An arginine on a helix of the target, a DUF3307 domain-containing protein from Bacillota, sits where the two chains of the starting antibody Fv meet: hydrophobic VH side chains lean against it while a VL aspartate pairs with its charge.

Target sequence: MSNFDILLLAHLVGDYLFQTNWMAVNKVRQWLPLITHSMVYTLTVWVISFLGFHGLPWRACILIFICHIFLDRRNFVFFWSKHVMGLKNGEPSWLHTIADQTFHIIVLALALLV

Starting design: VH: QVQLVQSGAEVKKPGASVKVSCKASGYTFTNSIINWMRQAPGQGLEWMGWIIPNSGSTTYADKFQGRVTFTLDTSISTAYMELSRLRSDDTAVYYCARLPVQRHYPYLTFDIWGQGTLVTVSS VL: DVVMTQSPLSLPVTLGQPASISCRSSQSPPLPFDSLNLHWYLQKPGQSPQLLIYLLSDRASGVPDRFSGSGSGTDFTLKISRVEAEDVGVYYCMQALDEIDTFGQGTKLEIK

The two are predicted to dock like this:
Amino acid sequence: MSNFDILLLAHLVGDYLFQTNWMAVNKVRQWLPLITHSMVYTLTVWVISFLGFHGLPWRACILIFICHIFLDRRNFVFFWSKHVMGLKNGEPSWLHTIADQTFHIIVLALALLV
Amino acid sequence: QVQLVQSGAEVKKPGASVKVSCKASGYTFTNSIINWMRQAPGQGLEWMGWIIPNSGSTTYADKFQGRVTFTLDTSISTAYMELSRLRSDDTAVYYCARLPVQRHYPYLTFDIWGQGTLVTVSS
Amino acid sequence: DVVMTQSPLSLPVTLGQPASISCRSSQSPPLPFDSLNLHWYLQKPGQSPQLLIYLLSDRASGVPDRFSGSGSGTDFTLKISRVEAEDVGVYYCMQALDEIDTFGQGTKLEIK
């Protein structure tokens, strides 16, 4: 398995398996659940990277943490979905989800380059 | 049919308390944030705060801090707003509104409003 | 605290003519793209408020395309290209920032 394959698994663990309903619902309006989720996610990614390959450097972990907060505030993803992808009210919700997840995965790819 | 149904009109004396109910139906109550607003006669909308049914977390507008309390009964999908130490200028129509929330789905605004509850405070 | 200031507060309009309502926030948004958290509501006479425009410029379900929203920074605008009789009511902007929702004073649109 490549280092990116390991990070992709880590993403799924951190963003789906370790995101509690408290985090998912409350992060919409509150900073504390958003930061908590982003910390759990970043720690999960680092632990899995350590177990799978020599771990990510601290620079990569900072990138992941900050970008995860930025993306999970959703305003940028809404902007992209609307103005670049052209998604409108009534478009399938799974396209918005895929757009969001694609940005998170891009951040992980960038994390391997720092 | 997603809807919010509020309790009926109330008449109260100054110094009393009022508790308005907001019953949700047609959706999963804990996948939302319930907001409370009021509108005095002839005036605009004023935000009072919100409660998150998932956790019970609340935020109150500064103007109402210390006089308003939001509570829940999740077993009957109902939110409550209690305003204490009523004054005549608390006479208003009180609204609940939902902000829907789903994992990985981007809702950020109130899509469904209750019908309103008139609270009259008079001597 | 954020203050949302609407202008005008009263807007008499002739049927079929355009209308424009402005909304100004007292504070710049703290993060990039936070200005998207600006929404417009319409309260028709005798009714609860209803969502008109969300995320600055997106029309709610069932809202005709003669309604448009725009803006950036602290200055926002709702436009109606051709006013119809059903458009009568009070228009509110609302900004959601820092866990707080703030309404403007309202703009009453009436037919001359």
């Amino acid at each position: 398995m490549s280092n990116f394959d390991i990070l992709l698994l880590a993403h799924l663990v951190g963003d789906y398996l370790f995101q509690t309903n408290w985090m998912a619902v409350n992060k919409v309006r509150q900073w504390l659940p958003l930061i908590t989720h982003s910390m759990v996610y970043t720690l999960t990614v680092w632990v899995i990277s350590f177990l799978g390959f020599h771990g990510l450097p601290w620079r990569a972990c900072i990138l992941i943490f900050i970008c995860h907060i930025f993306l999970d505030r959703r305003n940028f993803v809404f902007f992209w979905s609307k103005h670049v992808m052209g998604l409108k009210n009534g478009e399938p919700s799974w396209l918005h989800t895929i757009a969001d997840q694609t940005f998170h995965i891009i951040v992980l790819a960038l994390a391997l380059l720092v | 049919q997603v809807q919010l149904v509020q309790s009926g009109a109330e008449v109260k004396k100054p110094g009393a308390s009022v508790k308005v109910s907001c019953k949700a139906s047609g959706y999963t109550f804990t996948n939302s944030i319930i907001n409370w607003m009021r509108q005095a006669p002839g005036q605009g909308l004023e935000w009072m705060g919100w409660i998150i049914p998932n956790s019970g977390s609340t935020t109150y507008a500064d103007k109402f801090q210390g006089r308003v309390t939001f509570t829940l009964d999740t077993s009957i999908s109902t939110a409550y707003m209690e305003l204490s130490r009523l004054r005549s200028d608390d006479t208003a129509v009180y609204y609940c509104a939902r902000l829907p929330v789903q994992r990985h789905y981007p809702y950020l605004t109130f899509d469904i409003w209750g019908q309103g509850t008139l609270v009259t405070v008079s001597s | 605290d954020v203050v949302m200031t609407q202008s005008p507060l009263s807007l008499p309009v002739t049927l079929g003519q355009p209308a424009s309502i402005s909304c100004r926030s007292s504070q710049s948004p703290p993060l990039p793209f936070d200005s998207l958290n600006l929404h417009w509501y319409l309260q028709k006479p005798g009714q609860s408020p209803q969502l008109l425009i969300y995320l600055l410029s997106d029309r709610a379900s069932g809202v005709p395309d003669r309604f448009s929203g725009s803006g950036s920074g602290t200055d926002f605008t709702l436009k109606i290209s051709r006013v119809e009789a059903e458009d009568v009511g009070v228009y509110y902007c609302m900004q959601a920032l820092d866990e707080i929702d703030t309404f403007g004073q309202g703009t009453k649109l009436e037919i001359k």

That arginine is R29. Binder residues carry the prefix VH or VL, unprefixed residues belong to the target, and numbering runs sequentially along each chain rather than by an antibody scheme. All structures and binding changes here are computed by a model, not measured. Each variant is built on the best design so far, called the template.

In CDR-L1, VL L31 rests against W31 and R73, while VL D98 in CDR-L3 only grazes W31. Before VL L31F + VL D98Y goes on the order sheet, is it expected to hurt binding?

Prediction: No, it helps, and this variant becomes the template. VL F31 keeps the leucine's partners. VL Y98 lies against the stretch from V28 to W31 and against R73, hydrogen-bonds to the backbone of K27 and Q30, and bonds to R29 through its own backbone. VL N37 also gains a hydrogen bond to N75. A large ring with a polar tip plausibly suits this patch, though this variant alone cannot separate the two mutations.

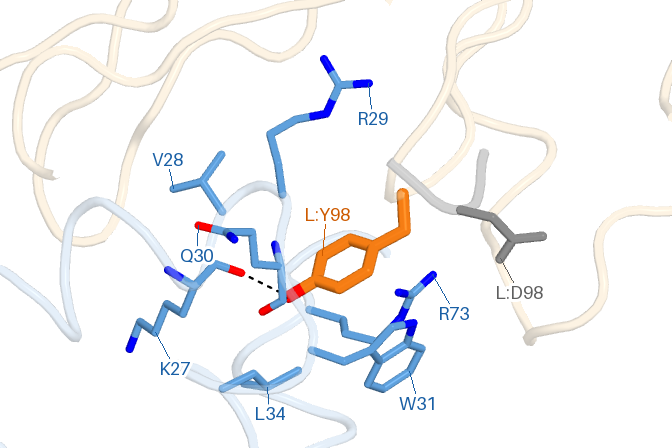
VL D98Y, with the old side chain in gray, the new one in orange, and target residues including K27, R29, W31 and R73 in blue. Here and below, any dashes link polar atoms that lie close in one sampled model; the text counts only contacts that most of the models share.

In the template, VH P106 of CDR-H3 touches V28 and R74. Which better describes VH P106Y: a stronger binder than the template, or a weaker one?

Prediction: A stronger binder, so the mutation is carried forward. The tyrosine keeps both partners and adds a hydrogen bond to the backbone of D72, while the backbone of VH H104 gains one to R74. Added polar contacts, or a loop freed from proline's constraint, may account for the gain.

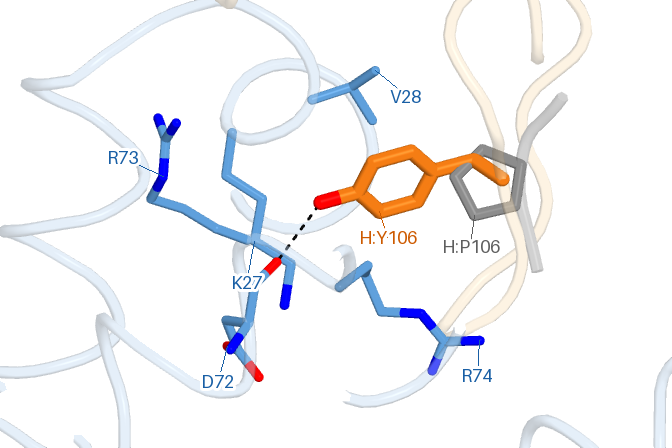
VH P106Y beside target V28, D72 and R74.

VL Y98 contacts the segment from K27 to W31, along with R73. Is the effect of the reversion VL Y98D on affinity enhancing, neutral or detrimental?

Prediction: Detrimental, and the template stands. The aspartate finds no steady partner. VL F31 leaves W31, VL L55 leaves F78, and VL D34 loses its salt bridge to R73, although VL E99 picks one up. Because only one position changes, this variant shows that the tyrosine itself matters in the model.

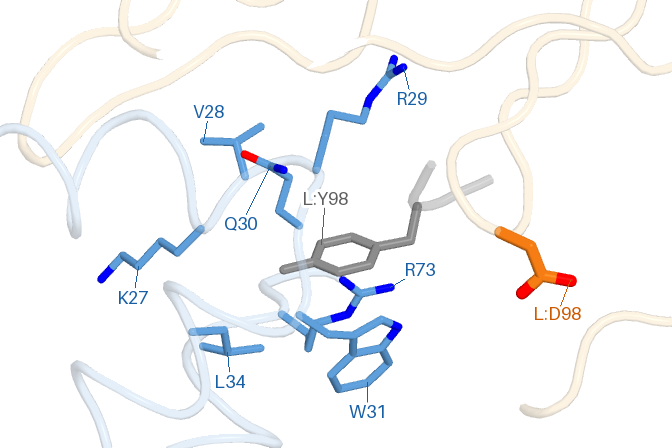
VL Y98D beside target K27 through W31 and R73.

Within CDR-H3, VH Q102 brushes S93, and VH Y106 contacts V28, R74 and the backbone of D72. Where does VH Q102Y + VH Y106P land relative to the template?

Prediction: On par, so neither mutation is kept. VH Y102 makes no lasting contact. The proline still touches V28 and R74 but lacks the D72 bond, and VH Y105 gains a hydrogen bond to H96. That gain may compensate; either way, the D72 bond appears dispensable in this setting.

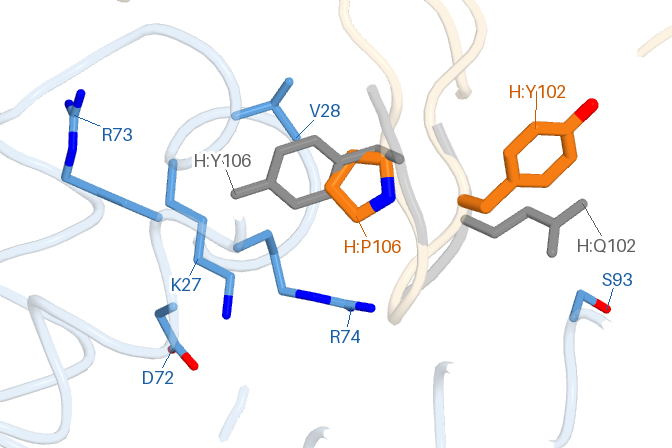
VH Q102Y + VH Y106P with target V28, D72, R74 and S93.

VL L97, in CDR-L3, hydrogen-bonds to R29 through its backbone. Is VL L97E predicted to be the better binder?

Prediction: No, it is comparable, and the leucine stays. Glutamate makes the same backbone bond, which suggests that the main chain does the work here.

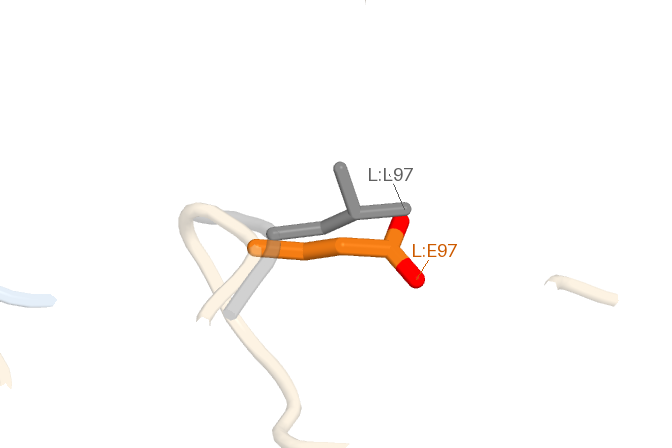
VL L97E, with no target residue near enough to draw.

VH L99 in CDR-H3 leans on R29, and VL D58 in CDR-L2 forms a salt bridge with K82. If your supervisor asks whether VH L99P + VL D58I binds better than the template, what do you say?

Prediction: No, it is a far poorer binder and is dropped. The proline loses R29, and the isoleucine gives up the salt bridge for a faint touch on N89. VH I33 also loses V28, and VH V101 loses V25 and V28. Proline may distort the base of CDR-H3 while isoleucine removes a useful charge, but their shares of the damage are unknown.

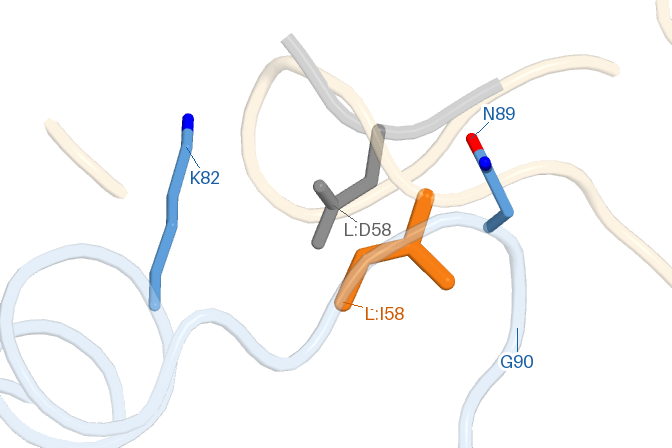
VL D58I near target K82, N89 and G90.

VL E99 in CDR-L3 only skims R29, Q30 and W31. Before you order VL E99L, should you expect it to hurt binding?

Prediction: Yes, binding suffers, and the glutamate stays. Leucine settles against R29 and W31, but VL F31 loses W31 and the salt bridge from VL D34 to R73 disappears. The local gain seems to come at the expense of CDR-L1.

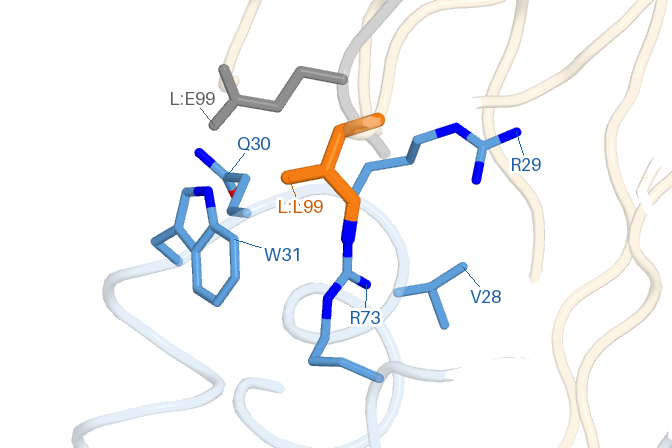
VL E99L beside target R29, Q30, W31 and R73.

VH Y106 engages V28, R74 and the D72 backbone, while VL P32 in CDR-L1 lightly touches F70. Does VH Y106P + VL P32E make a stronger binder than the template, or a weaker one?

Prediction: A weaker one, which is not kept. VH P106 now sits against F78, VL E32 has no stable contact, and CDR-L1 again loses the W31 contact and the R73 salt bridge. The earlier variant containing VH Y106P was on par, so VL P32E may contribute, but it is never tested alone.

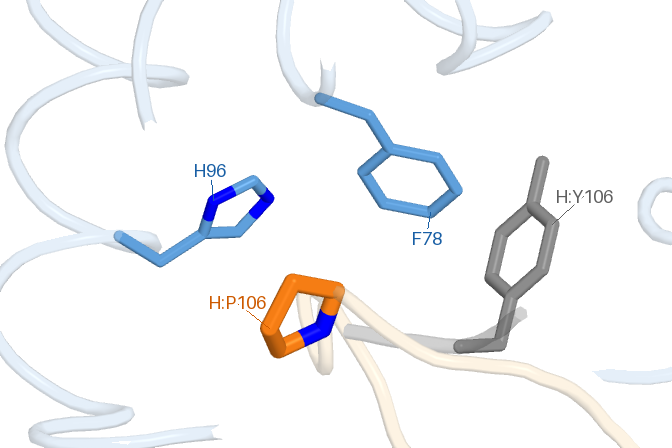
VH Y106P near target F78 and H96, with the old binder laid onto the new pose.

VL R59 in CDR-L2 and VL I100 in CDR-L3 use their backbones to hydrogen-bond to N89 and R29, respectively. How would you classify the effect of VL R59S + VL I100T on affinity: enhancing, neutral or detrimental?

Prediction: Enhancing, and both mutations join the template. The smaller, polar residues make the same backbone bonds as before, so the contacts do not explain the improvement.

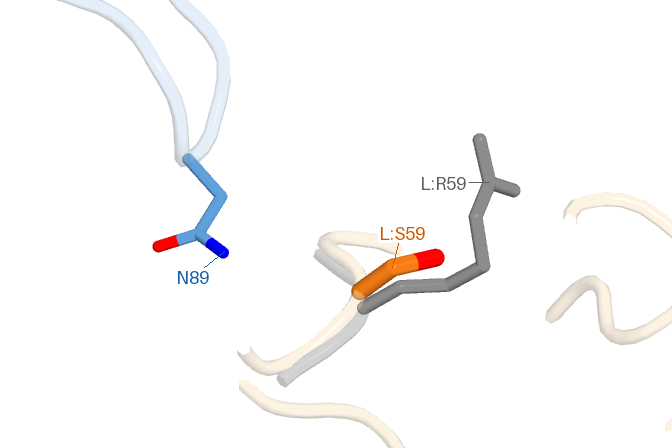
VL R59S beside target N89.

VH Y106 still contacts V28, R74 and D72, and VL E99 lies at the fringe of R29, Q30 and W31. Where does VH Y106E + VL E99L land relative to the template?

Prediction: Below it, so the template is unchanged. VH E106 only grazes R74 and F78, while VL L99 meets W31. VH I33 loses V28, VH Y105 loses S93, and VL L97 loses its bond to R29. Removing the ring may cost useful packing, but VL E99L was already unfavorable alone.

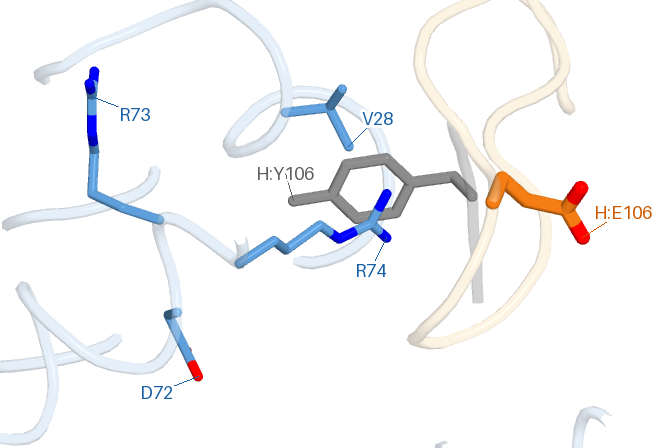
VH Y106E with target V28, D72, R73 and R74.

VL Y98 continues to span K27 through W31 and to reach R73. Is VL Y98G predicted to be the better binder?

Prediction: No, it is far worse, and the tyrosine stays. Glycine keeps just a trace of contact with R29. The backbone bond to R29 from VL L97 gives way to one from VL E99, and VL L36 loses F78. Deleting the side chain probably leaves the patch unfilled and may also loosen the loop.

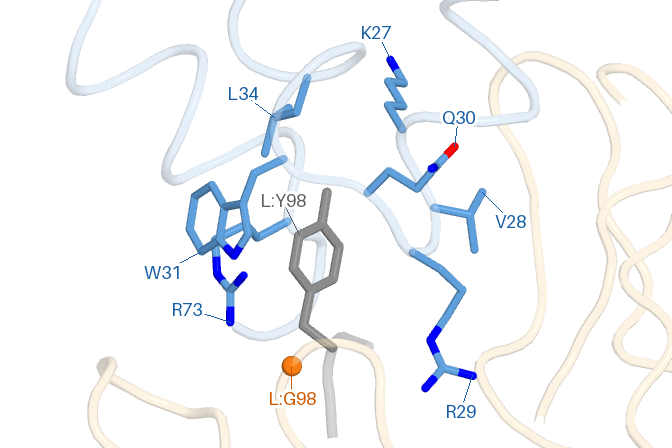
VL Y98G beside target K27 through W31 and R73.

VH T30 in CDR-H1 brushes V25. VL L55 in CDR-L2 rests on F78 and bonds to K82 through its backbone. Would you tell a colleague that VH T30W + VL L55W binds better than the template?

Prediction: No, it is a poorer binder and is set aside. VH W30 remains marginal, while VL W55 keeps the old contacts and adds N75. Several contacts appear elsewhere, but VL L36 loses F78. Crowding around F78 is possible, though the contacts give no clear explanation.

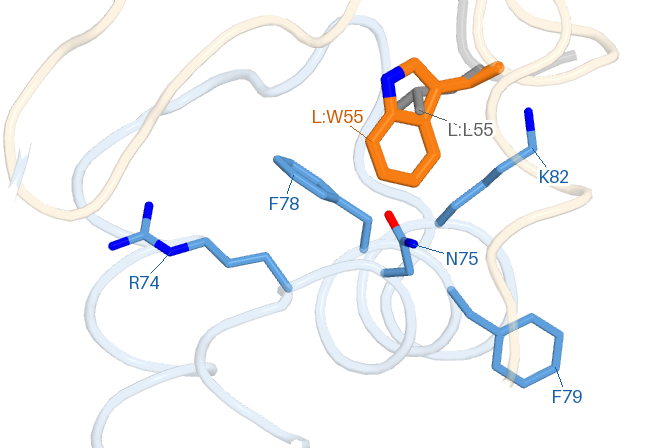
VL L55W among target N75, F78, F79 and K82.

The template thus retains VL L55, with its F78 contact and backbone bond to K82. If you order VL L55E, should you expect binding to suffer?

Prediction: No, it is essentially neutral, and the template stays as it is. Glutamate keeps the backbone bond but lets go of F78. Elsewhere, VH H104 reaches T97, VH Y105 bonds to the G90 backbone, and VL F31 meets F70. Either the leucine's packing matters little or these gains offset it.

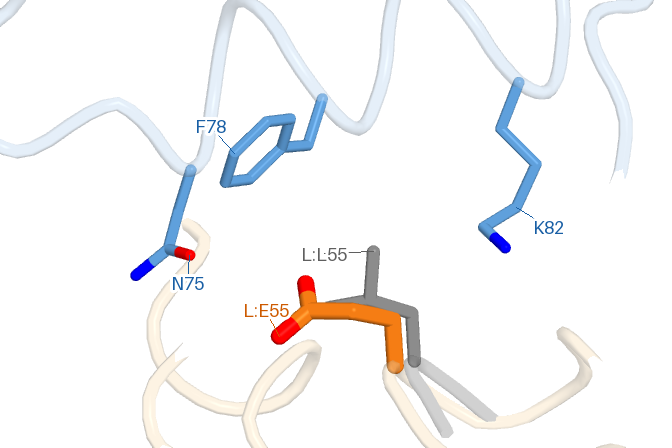
VL L55E near target N75, F78 and K82.

VH I33 in CDR-H1 lies against V28 and R29, both part of the segment that VL Y98 covers. Is VH I33E + VL Y98D better described as stronger or weaker than the template?

Prediction: Much weaker, and neither mutation is kept. VH E33 forms a salt bridge with R29 but loses V28, and VL D98 retains only the backbone bond to R29. CDR-L1 loses its W31 contact and R73 salt bridge too. The new charge pair apparently cannot replace the tyrosine, and the effect of VH I33E alone is unknown.

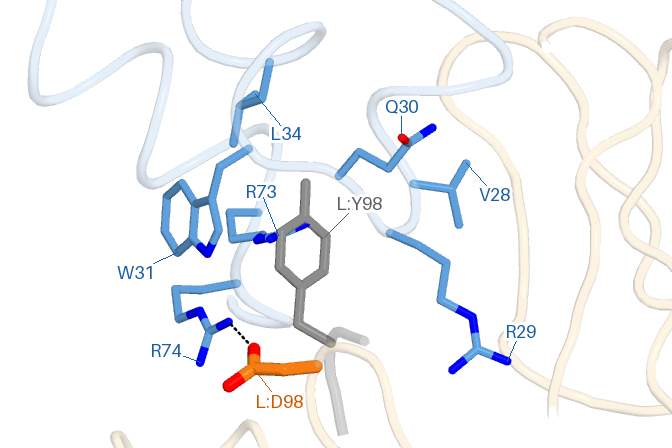
VL Y98D with target V28 through W31, R73 and R74.

VL F33 in CDR-L1 nestles among F70, N75, F76 and F79, whereas VL A60 in CDR-L2 has no consistent target contact. Is VL F33M + VL A60Y predicted to be the better binder?

Prediction: No, it is worse, and the template holds. Methionine keeps the other partners but misses F70, VL Y60 remains unengaged, and VL L36 loses F78. This phenylalanine cluster probably prefers an aromatic partner, although VL A60Y could share the blame.

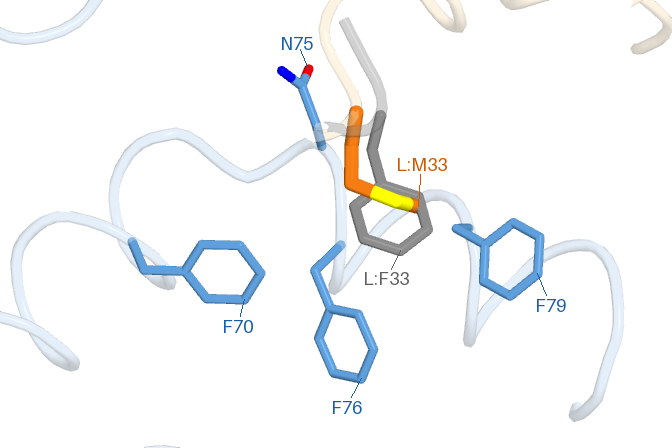
VL F33M among target F70, N75, F76 and F79.

VH I52 in CDR-H2 touches N26 and Q30, and VH H104 in CDR-H3 sits against Y16. Asked to check VH I52Q + VH H104Y, would you call it a better binder than the template?

Prediction: No, it is a much poorer binder and is not adopted. VH Q52 keeps N26 but loses Q30, while VH Y104 still meets Y16. VH I33 also loses V28, and VH N54 loses V25. The VH loops may sit less snugly on this helical stretch, but neither mutation is isolated.

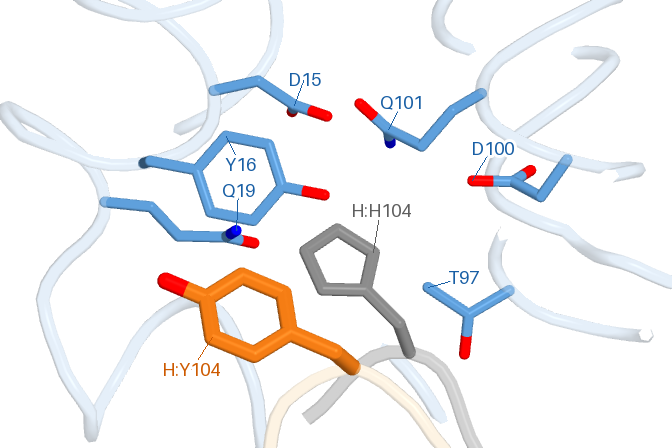
VH H104Y near target Y16, Q19, T97 and D100.

The best design overall carries VH P106Y + VL L31F + VL R59S + VL D98Y + VL I100T. It is predicted to bind far better than the starting design, and its interface is modelled with confidence.

Final design: VH: QVQLVQSGAEVKKPGASVKVSCKASGYTFTNSIINWMRQAPGQGLEWMGWIIPNSGSTTYADKFQGRVTFTLDTSISTAYMELSRLRSDDTAVYYCARLPVQRHYYYLTFDIWGQGTLVTVSS VL: DVVMTQSPLSLPVTLGQPASISCRSSQSPPFPFDSLNLHWYLQKPGQSPQLLIYLLSDSASGVPDRFSGSGSGTDFTLKISRVEAEDVGVYYCMQALYETDTFGQGTKLEIK

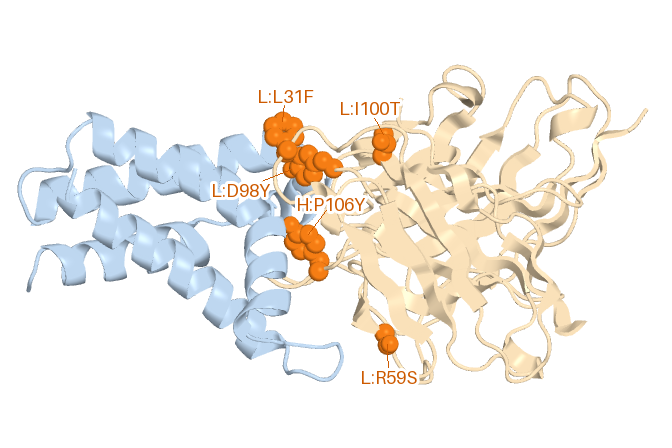
The whole final complex, with the target in pale blue, the binder in pale orange, and side chains that differ from the start as orange spheres.

The predictions most clearly favor tyrosine at VL 98, where it can cover the target's V28 to W31 stretch and hydrogen-bond to the nearby backbone. They also favor tyrosine at VH 106, against V28 and R74, though one variant does as well without it. Serine at VL 59 and threonine at VL 100 are favored as a pair, for reasons the contacts leave open.

With less certainty, since the evidence comes from paired mutations, the predictions favor keeping an aromatic ring at VL 33 for the phenylalanine cluster, hydrophobic side chains at VH 33, VH 52 and VH 99 around N26 to Q30, and aspartate at VL 58 opposite K82. The final model also pairs VL D101 with R29 and VL D34 with R73. Several variants predicted to be weaker lose the latter bridge together with the contact between VL F31 and W31.

Glutamate is tolerated at VL 55 and VL 97, where the backbone bonds survive. The predictions argue against aspartate or glycine at VL 98 and leucine at VL 99, and suggest caution with proline at VH 99 or any new contact that displaces those of neighboring loops.